Q: What surface of the target does the binder cover?

A: It covers a patch of helices and loops toward the C-terminal end of a GNAT-family toxin, part of a Kingella toxin-antitoxin system. The structures and outcomes discussed here are all computed, not measured.

Q: The target sequence is: MNDNPAVVVLNKGVEPLNETHNRKGFDCGVPALNDFLQKFAGQKSNRNQAQTYVLSADDNETIIGYFTLTMTRFNWHEIVGKKSKTVDTAALIARLAVDKRFTGQGVGLFLLRTALEKLIIANDILGVPIIVVDAKDGVSAFYETVGFQFLEQGSSRLFITMETILNSQKIK

The starting binder is: SARERQIEILEFIKEKFPEELDKIFEEAKERNIPLNGEFFFFLIIKASESEIGESEEFRKFFDP

The predicted pose of the binder on its target:
């Protein structure tokens, strides 16, 4: 049992954003990420343009953190230099945020791992060679620390290959 | 910097969980994981799945 209200139980899992979630109460300290959840995430989901997943507290209303998945175009030139002219489809973790009340508990890494697990499943269905992240608003250090690489100089986007992700998975 | 953070994480694991770190290195060798950025991604994932990931000190590296 979690005796500290700020402590997170990470075995609960995520669920799609829905009407029970208190979006207006969410504050990760980055206005753009707060605004997206409050104003645009539901609309994007209803239009099948992006999917937002939420880790909620035990009350099922308080949003501890969220991430948003969609697709983007990816030019291999950005990785292997100007000799590659192949354009491909990549998965995009467009947003990932943790409420200020719940920082320091590994929620960011949990959300990232959960997003990658979903993308492994998507790879089994559709093929997902590259995962790109948008690190707008100063969060690139988090992704870079975990091992993501910048797509190009000056970009707010980082990437990791599905091959690298699969190499880290347990093998039977 | 990210590299400074990565060094701090590795030093933490080496000091507090040396046996778990050895196991992660052995697994990386068995899988031919190169000792570059791929290794650090592998390290973080394996650490997060182990007793290391349950420590508050480890968890704090990954949230501001």
């Amino acid at each position: 049992m979690n005796d500290n209200p700020a402590v997170v139980v990470l075995n609960k899992g995520v669920e799609p954003l829905n009407e029970t979630h208190n979006r207006k109460g969410f504050d990760c300290g980055v206005p753009a990420l707060n605004d997206f959840l409050q104003k645009f995430a539901g609309q994007k989901s209803n239009r099948n343009q992006a999917q937002t997943y939420v880790l909620s507290a035990d009350d099922n209303e308080t949003i501890i953190g969220y991430f948003t998945l969609t697709m983007t175009r990816f030019n291999w030139h950005e990785i292997v230099g100007k000799k590659s002219k192949t354009v491909d489809t990549a998965a995009l973790i467009a947003r990932l945020a943790v409420d200020k009340r719940f920082t320091g508990q590994g929620v960011g890494l949990f959300l990232l791992r959960t997003a990658l697990e979903k993308l492994i499943i998507a790879n089994d269905i559709l093929g997902v060679p590259i995962i790109v992240v948008d690190a707008k608003d100063g969060v690139s250090a988090f992704y870079e620390t975990v091992g993501f690489q910048f797509l190009e100089q000056g970009s707010s986007r980082l990437f990791i290959t599905m091959e690298t992700i699969l190499n880290s998975q347990k093998i039977k | 910097s990210a590299r400074e953070r990565q060094i701090e994480i590795l030093e933490f694991i080496k000091e507090k969980f040396p046996e778990e770190l050895d196991k992660i290195f052995e697994e990386a060798k068995e899988r031919n994981i190169p000792l570059n950025g791929e290794f650090f991604f592998f390290l973080i994932i394996k650490a997060s799945e182990s007793e290391i990931g349950e420590s508050e000190e480890f968890r704090k590296f990954f949230d501001p």

How do they meet?

A: The binder's third helix lies across the patch, with F41 among target L116, V146, I160 and I165. Its first two helices and tail reach the edges. Residues numbered up to 64 here are the binder's, and higher ones the target's. Each variant is compared with the reference, the best design so far.

Q: What does Q6->S/D63->Q do?

A: Predicted affinity falls sharply. Q6, in the first helix, hydrogen-bonds to the backbone of target E144 and T145, while the shorter serine only grazes T145. In the tail, D63 bonds to the backbone of target Q105, G106 and G108, and glutamine loses that hold. Either loss could be responsible.

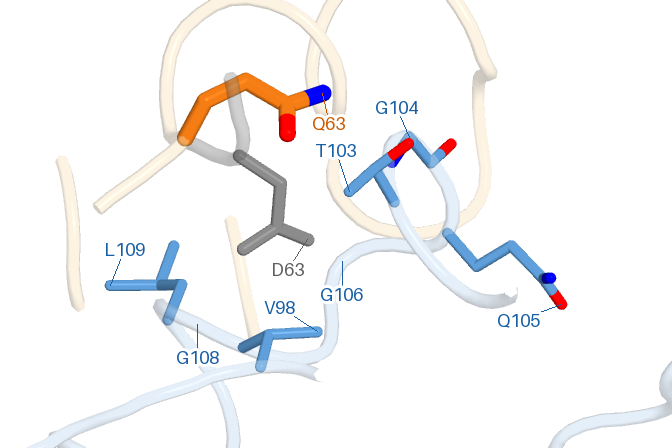
D63->Q beside target T103 to G106 and G108, with the old side chain gray, the new one orange and target residues blue. These views use one predicted model apiece and draw its polar contacts as dashes; the text counts only contacts that most of the models share.

Q: And E38->L/D63->M?

A: The predicted loss is large. Leucine in the third helix still touches target T164 but cannot form E38's hydrogen bond to it. Methionine rests against target T103 and G104 without the aspartate's bonds. A new backbone bond between P64 and target G108 apparently does not compensate.

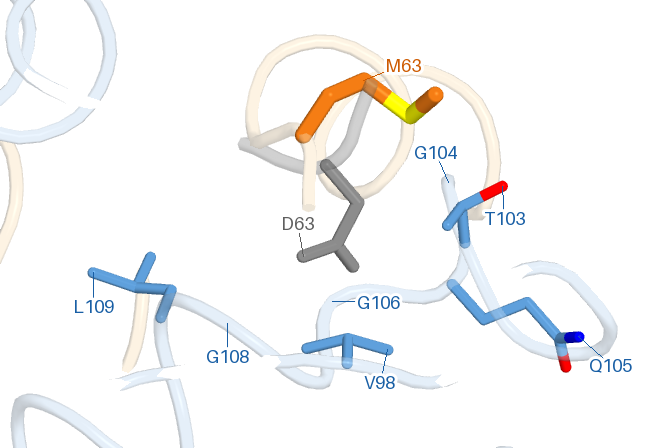
D63->M beside target T103 to G106 and G108.

Q: How does R31->K/D63->G fare?

A: It ranks worse. R31, in the second helix, bonds to the backbone of target N167 and Q169, and lysine keeps only the Q169 link. Glycine trades the aspartate's network for a backbone bond to target G104.

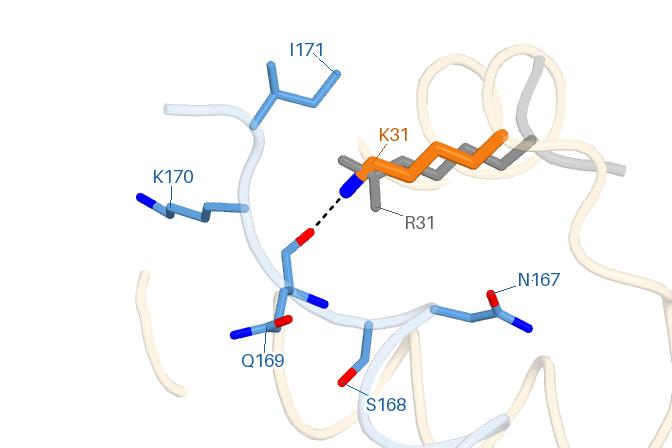
R31->K beside target N167 to I171.

Q: What about S48->Y/R59->L/D63->L/P64->H?

A: Predicted binding is reduced. Tyrosine spreads over target L109, F110 and R113 but drops serine's hydrogen bond to R113. L59 keeps the arginine's contacts, and H64 newly reaches target G108 and F142. L63, however, loses the aspartate's bonds, which may outweigh the added contact.

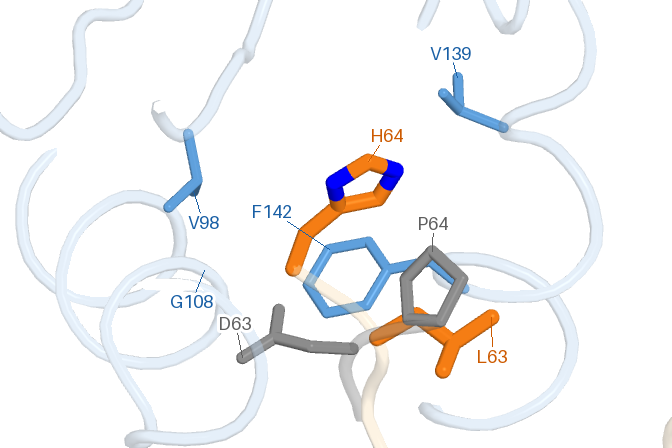
P64->H/D63->L near target V98, G108, V139 and F142, with the old binder laid onto the new pose.

Q: What follows from A2->V/F42->Q/E49->A/D63->E?

A: Predicted affinity falls. V2 and Q42 keep their predecessors' contacts with target E144 and S168, but alanine removes E49's salt bridge to target R113. E63 retains the negative charge yet bonds to target G104 instead of the aspartate's partners, perhaps because it is longer.

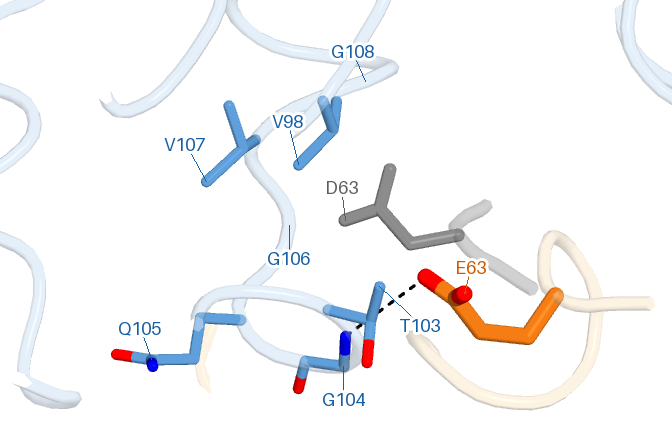
D63->E beside target T103 to G108.

Q: And Q6->R/R31->K/I45->M/D63->S?

A: The combination is predicted to be damaging. R6 preserves the glutamine's bonds, and M45, like isoleucine, touches target R113 and S168. K31 loses target N167 and I171, S63 bonds only to target G104, and K46 lets go of target S168. Thinner hydrogen bonding is a plausible cause.

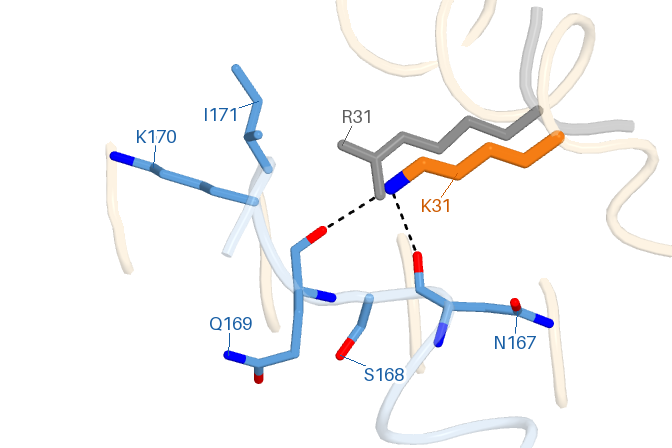
R31->K beside target N167 to I171.

Q: What does K46->R/P64->I do?

A: Predicted affinity rises, and this variant becomes the reference. In the third helix, K46 bonds only to the backbone of target S168, while arginine's broader guanidinium group also reaches Q169, and the side chain lies against K170. Proline at the tail's end has no steady contact, whereas isoleucine settles against target V98, G108 and F142, a nonpolar spot suited to it. Both changes could contribute.

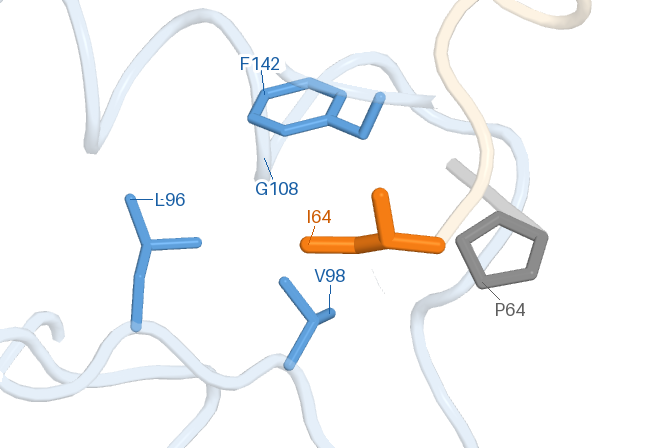
P64->I among target L96, V98, G108 and F142.

Q: How does Q6->K/E38->D/E49->I/F58->H fare?

A: It ranks far worse. K6 keeps the bond to target E144 but not to T145, and D38 still bonds to target T164. I49 touches target R113 without an opposing charge. In the fourth helix, F58 rests on target L109, which the more polar histidine hardly reaches. I44, I45 and S48 also shed contacts, so the damage may be spread out.

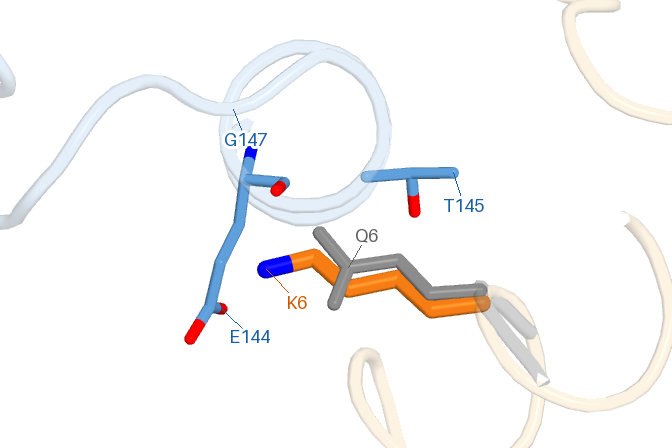
Q6->K beside target E144, T145 and G147.

Q: What about Q6->E/R31->P?

A: Predicted binding is greatly reduced. Both positions lose their hydrogen bonds to the target backbone. Glutamate lacks glutamine's donor group and brings negative charge near target E144. Proline cannot donate either, and may disturb the second helix.

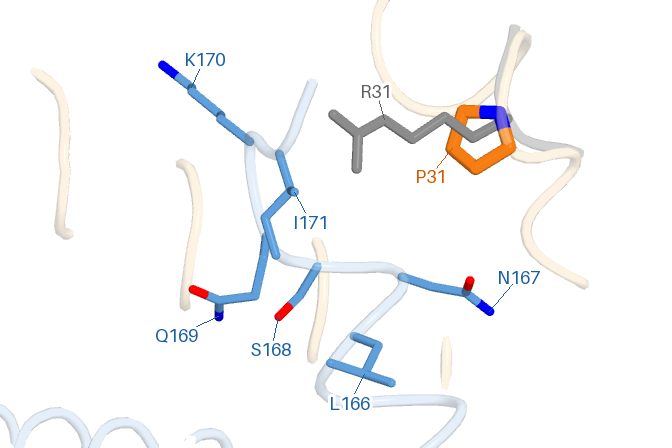
R31->P beside target L166 to I171.

Q: And F40->A/I45->M?

A: This brings a predicted gain and becomes the reference. The contacts do not explain it. Position 40, in the third helix, only skims target T145 and V146 with either side chain, and M45 keeps target R113 while losing S168. Removing a bulky ring might help the helix settle, but neither change is isolated.

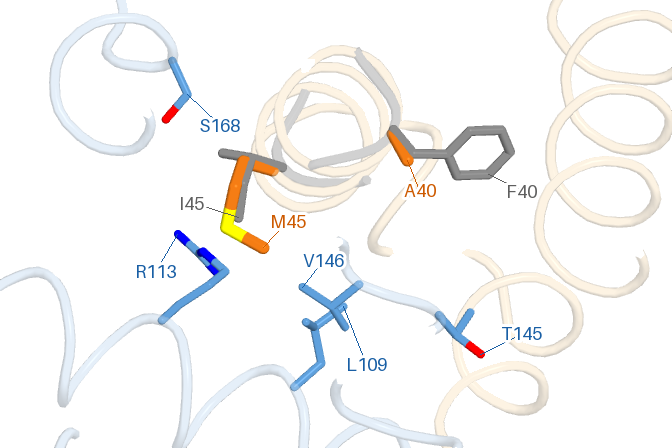
I45->M/F40->A with target L109, R113, T145, V146 and S168.

Q: What does F42->T/F58->Y do?

A: Predicted binding is essentially unchanged, so the reference stays. Threonine touches target S168 as phenylalanine does, suggesting that a ring is unnecessary there. Y58 has little contact with target L109 and R46 loses its backbone bonds, perhaps offset by E27 reaching target I171 and M45 reaching L112.

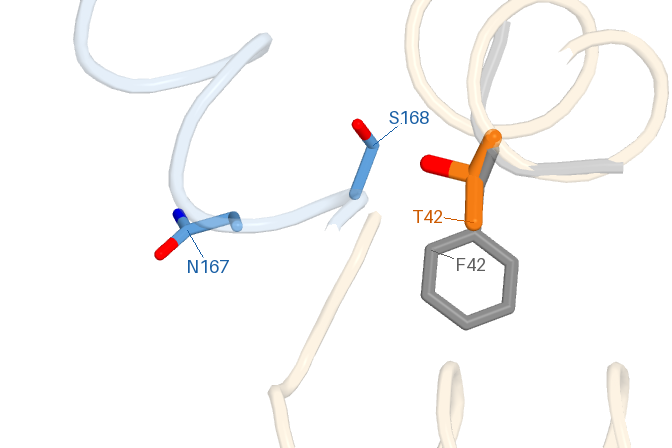
F42->T beside target N167 and S168.

Q: How about E8->K/R31->K/E49->L/E56->L?

A: The set is predicted to be tolerated, with no clear gain, and is not kept. Positions 8 and 56 have little or no target contact. K31 here reproduces the arginine's bonds to target N167 and Q169. E49 is only loosely near target R113 in this reference, so leucine, which lies against that residue, has no salt bridge to break.

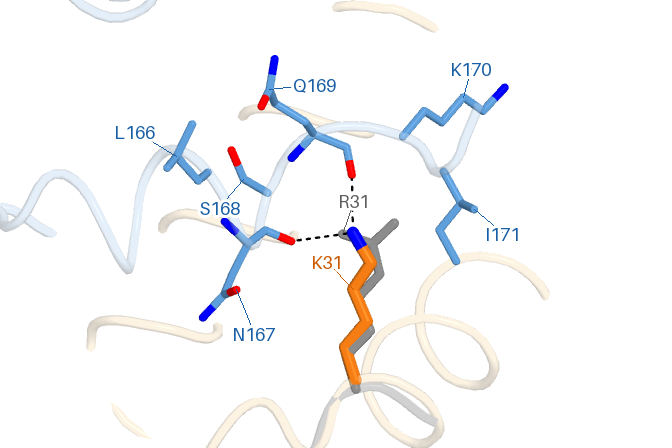
R31->K beside target L166 to I171.

Q: What follows from E26->K/R31->K/G37->S/D63->E?

A: Predicted binding is improved, making this the reference. Serine, in the third helix, meets target G147 and Q149, where glycine offers almost nothing. K26 makes no steady contact, and K31 keeps the arginine's partners. D63 in the outgoing reference bonds only to target G104, so it has less to lose than at the start. E63 gives up that bond and S48 its bond to target R113, while I64 gains a backbone bond to target G108. The new contacts of S37 and I64 may explain the gain.

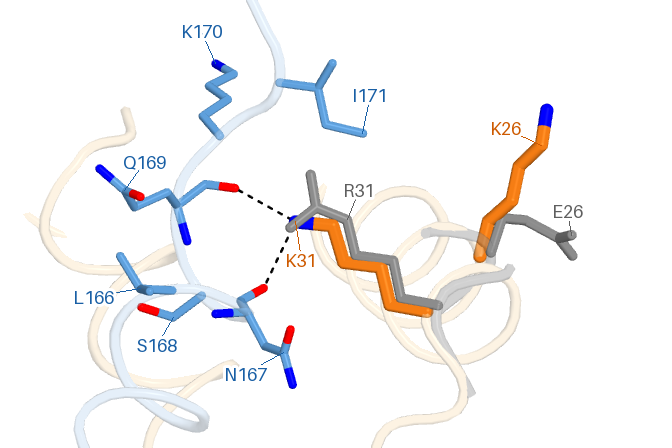
R31->K/E26->K with target L166 to I171.

Q: And A2->Y/R46->K?

A: Predicted affinity falls. Tyrosine touches target E144 just as alanine does. Lysine keeps the bond to target S168 but loses Q169 and K170, and F62 slips off target V146. This fits a preference for arginine at 46, though tyrosine may share the blame.

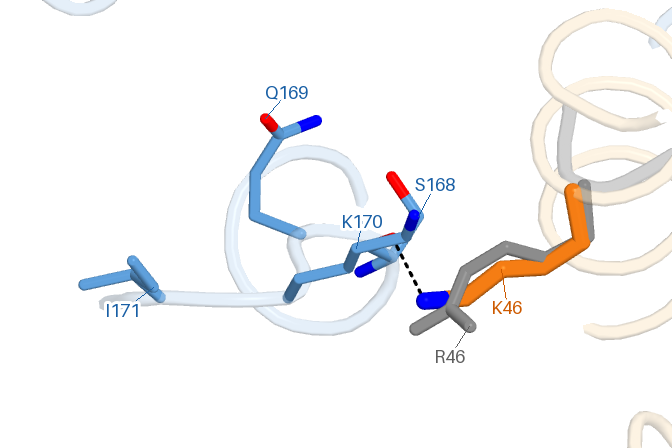
R46->K beside target S168 to I171.

Q: How does F58->W/I64->P fare?

A: It ranks worse. Tryptophan, though larger, makes little contact with target L109. Proline occupies the isoleucine's site and also touches target L96, but it has no backbone NH, and the bond to target G108 disappears. Either effect could account for the result.

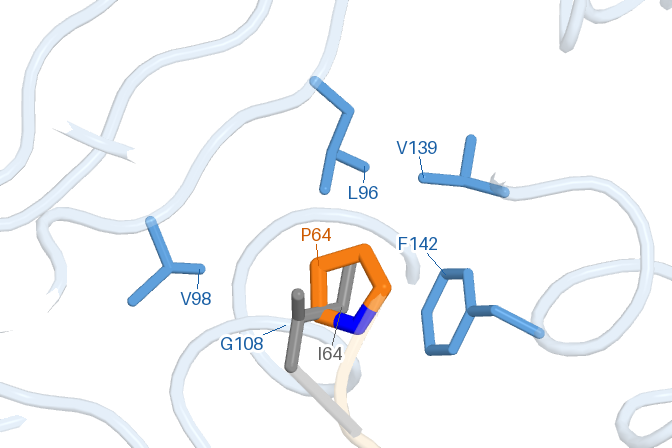
I64->P among target L96, V98, G108, V139 and F142.

Q: What about Q6->L/F42->M?

A: There is a predicted loss. Methionine keeps the contact with target S168, but leucine cannot make glutamine's bonds to the backbone of target E144 and T145. E38 and I64 also lose hydrogen bonds, and new ones from E27 and S48 seem not to make up for them.

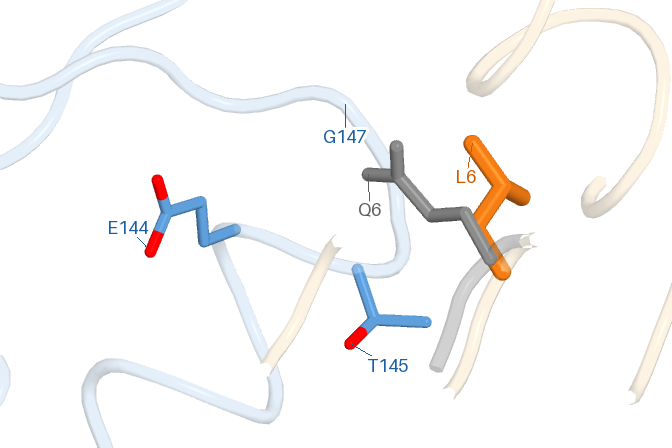
Q6->L beside target E144, T145 and G147.

Q: Which design is best overall?

A: It is the one carrying E26->K/R31->K/G37->S/F40->A/I45->M/K46->R/D63->E/P64->I. It ranks far better than the start, and its interface is predicted with confidence.

Its sequence is: SARERQIEILEFIKEKFPEELDKIFKEAKEKNIPLNSEFAFFLIMRASESEIGESEEFRKFFEI

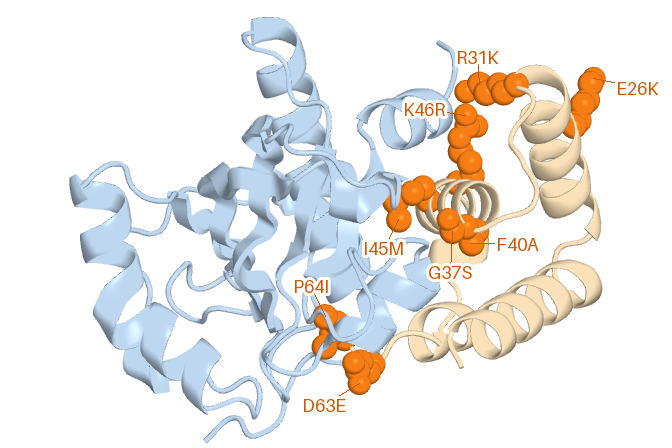
The whole final complex, with the target pale blue, the binder pale orange and side chains that differ from the start as orange spheres.

Q: What does this target want from a binder?

A: The predictions favor a nonpolar center ringed by hydrogen bonds to the target backbone, though every variant combines changes, so single preferences are inferred. F41, I44 and F62, never varied, cover the hydrophobic surface around target L109, L116 and V146. F58 meets L109 more closely than histidine, tyrosine or tryptophan, and I64 suits the site by target V98 and F142.

At the rim, the predictions favor glutamine at 6 for target E144 and T145, arginine or lysine at 31 for N167 and Q169, and arginine at 46 for S168 and Q169. E38 bonds to target T164, and serine at 37 adds contact with G147 and Q149. Position 42 appears flexible, and 40 needs no bulk.

The changes to avoid are those that strip rim bonds without replacing them, such as serine, leucine or glutamate at 6 and proline at 31. Context matters too: every variant replacing D63 in the starting tail ranks worse, yet glutamate is accommodated in a design where I64 holds the tail against the target.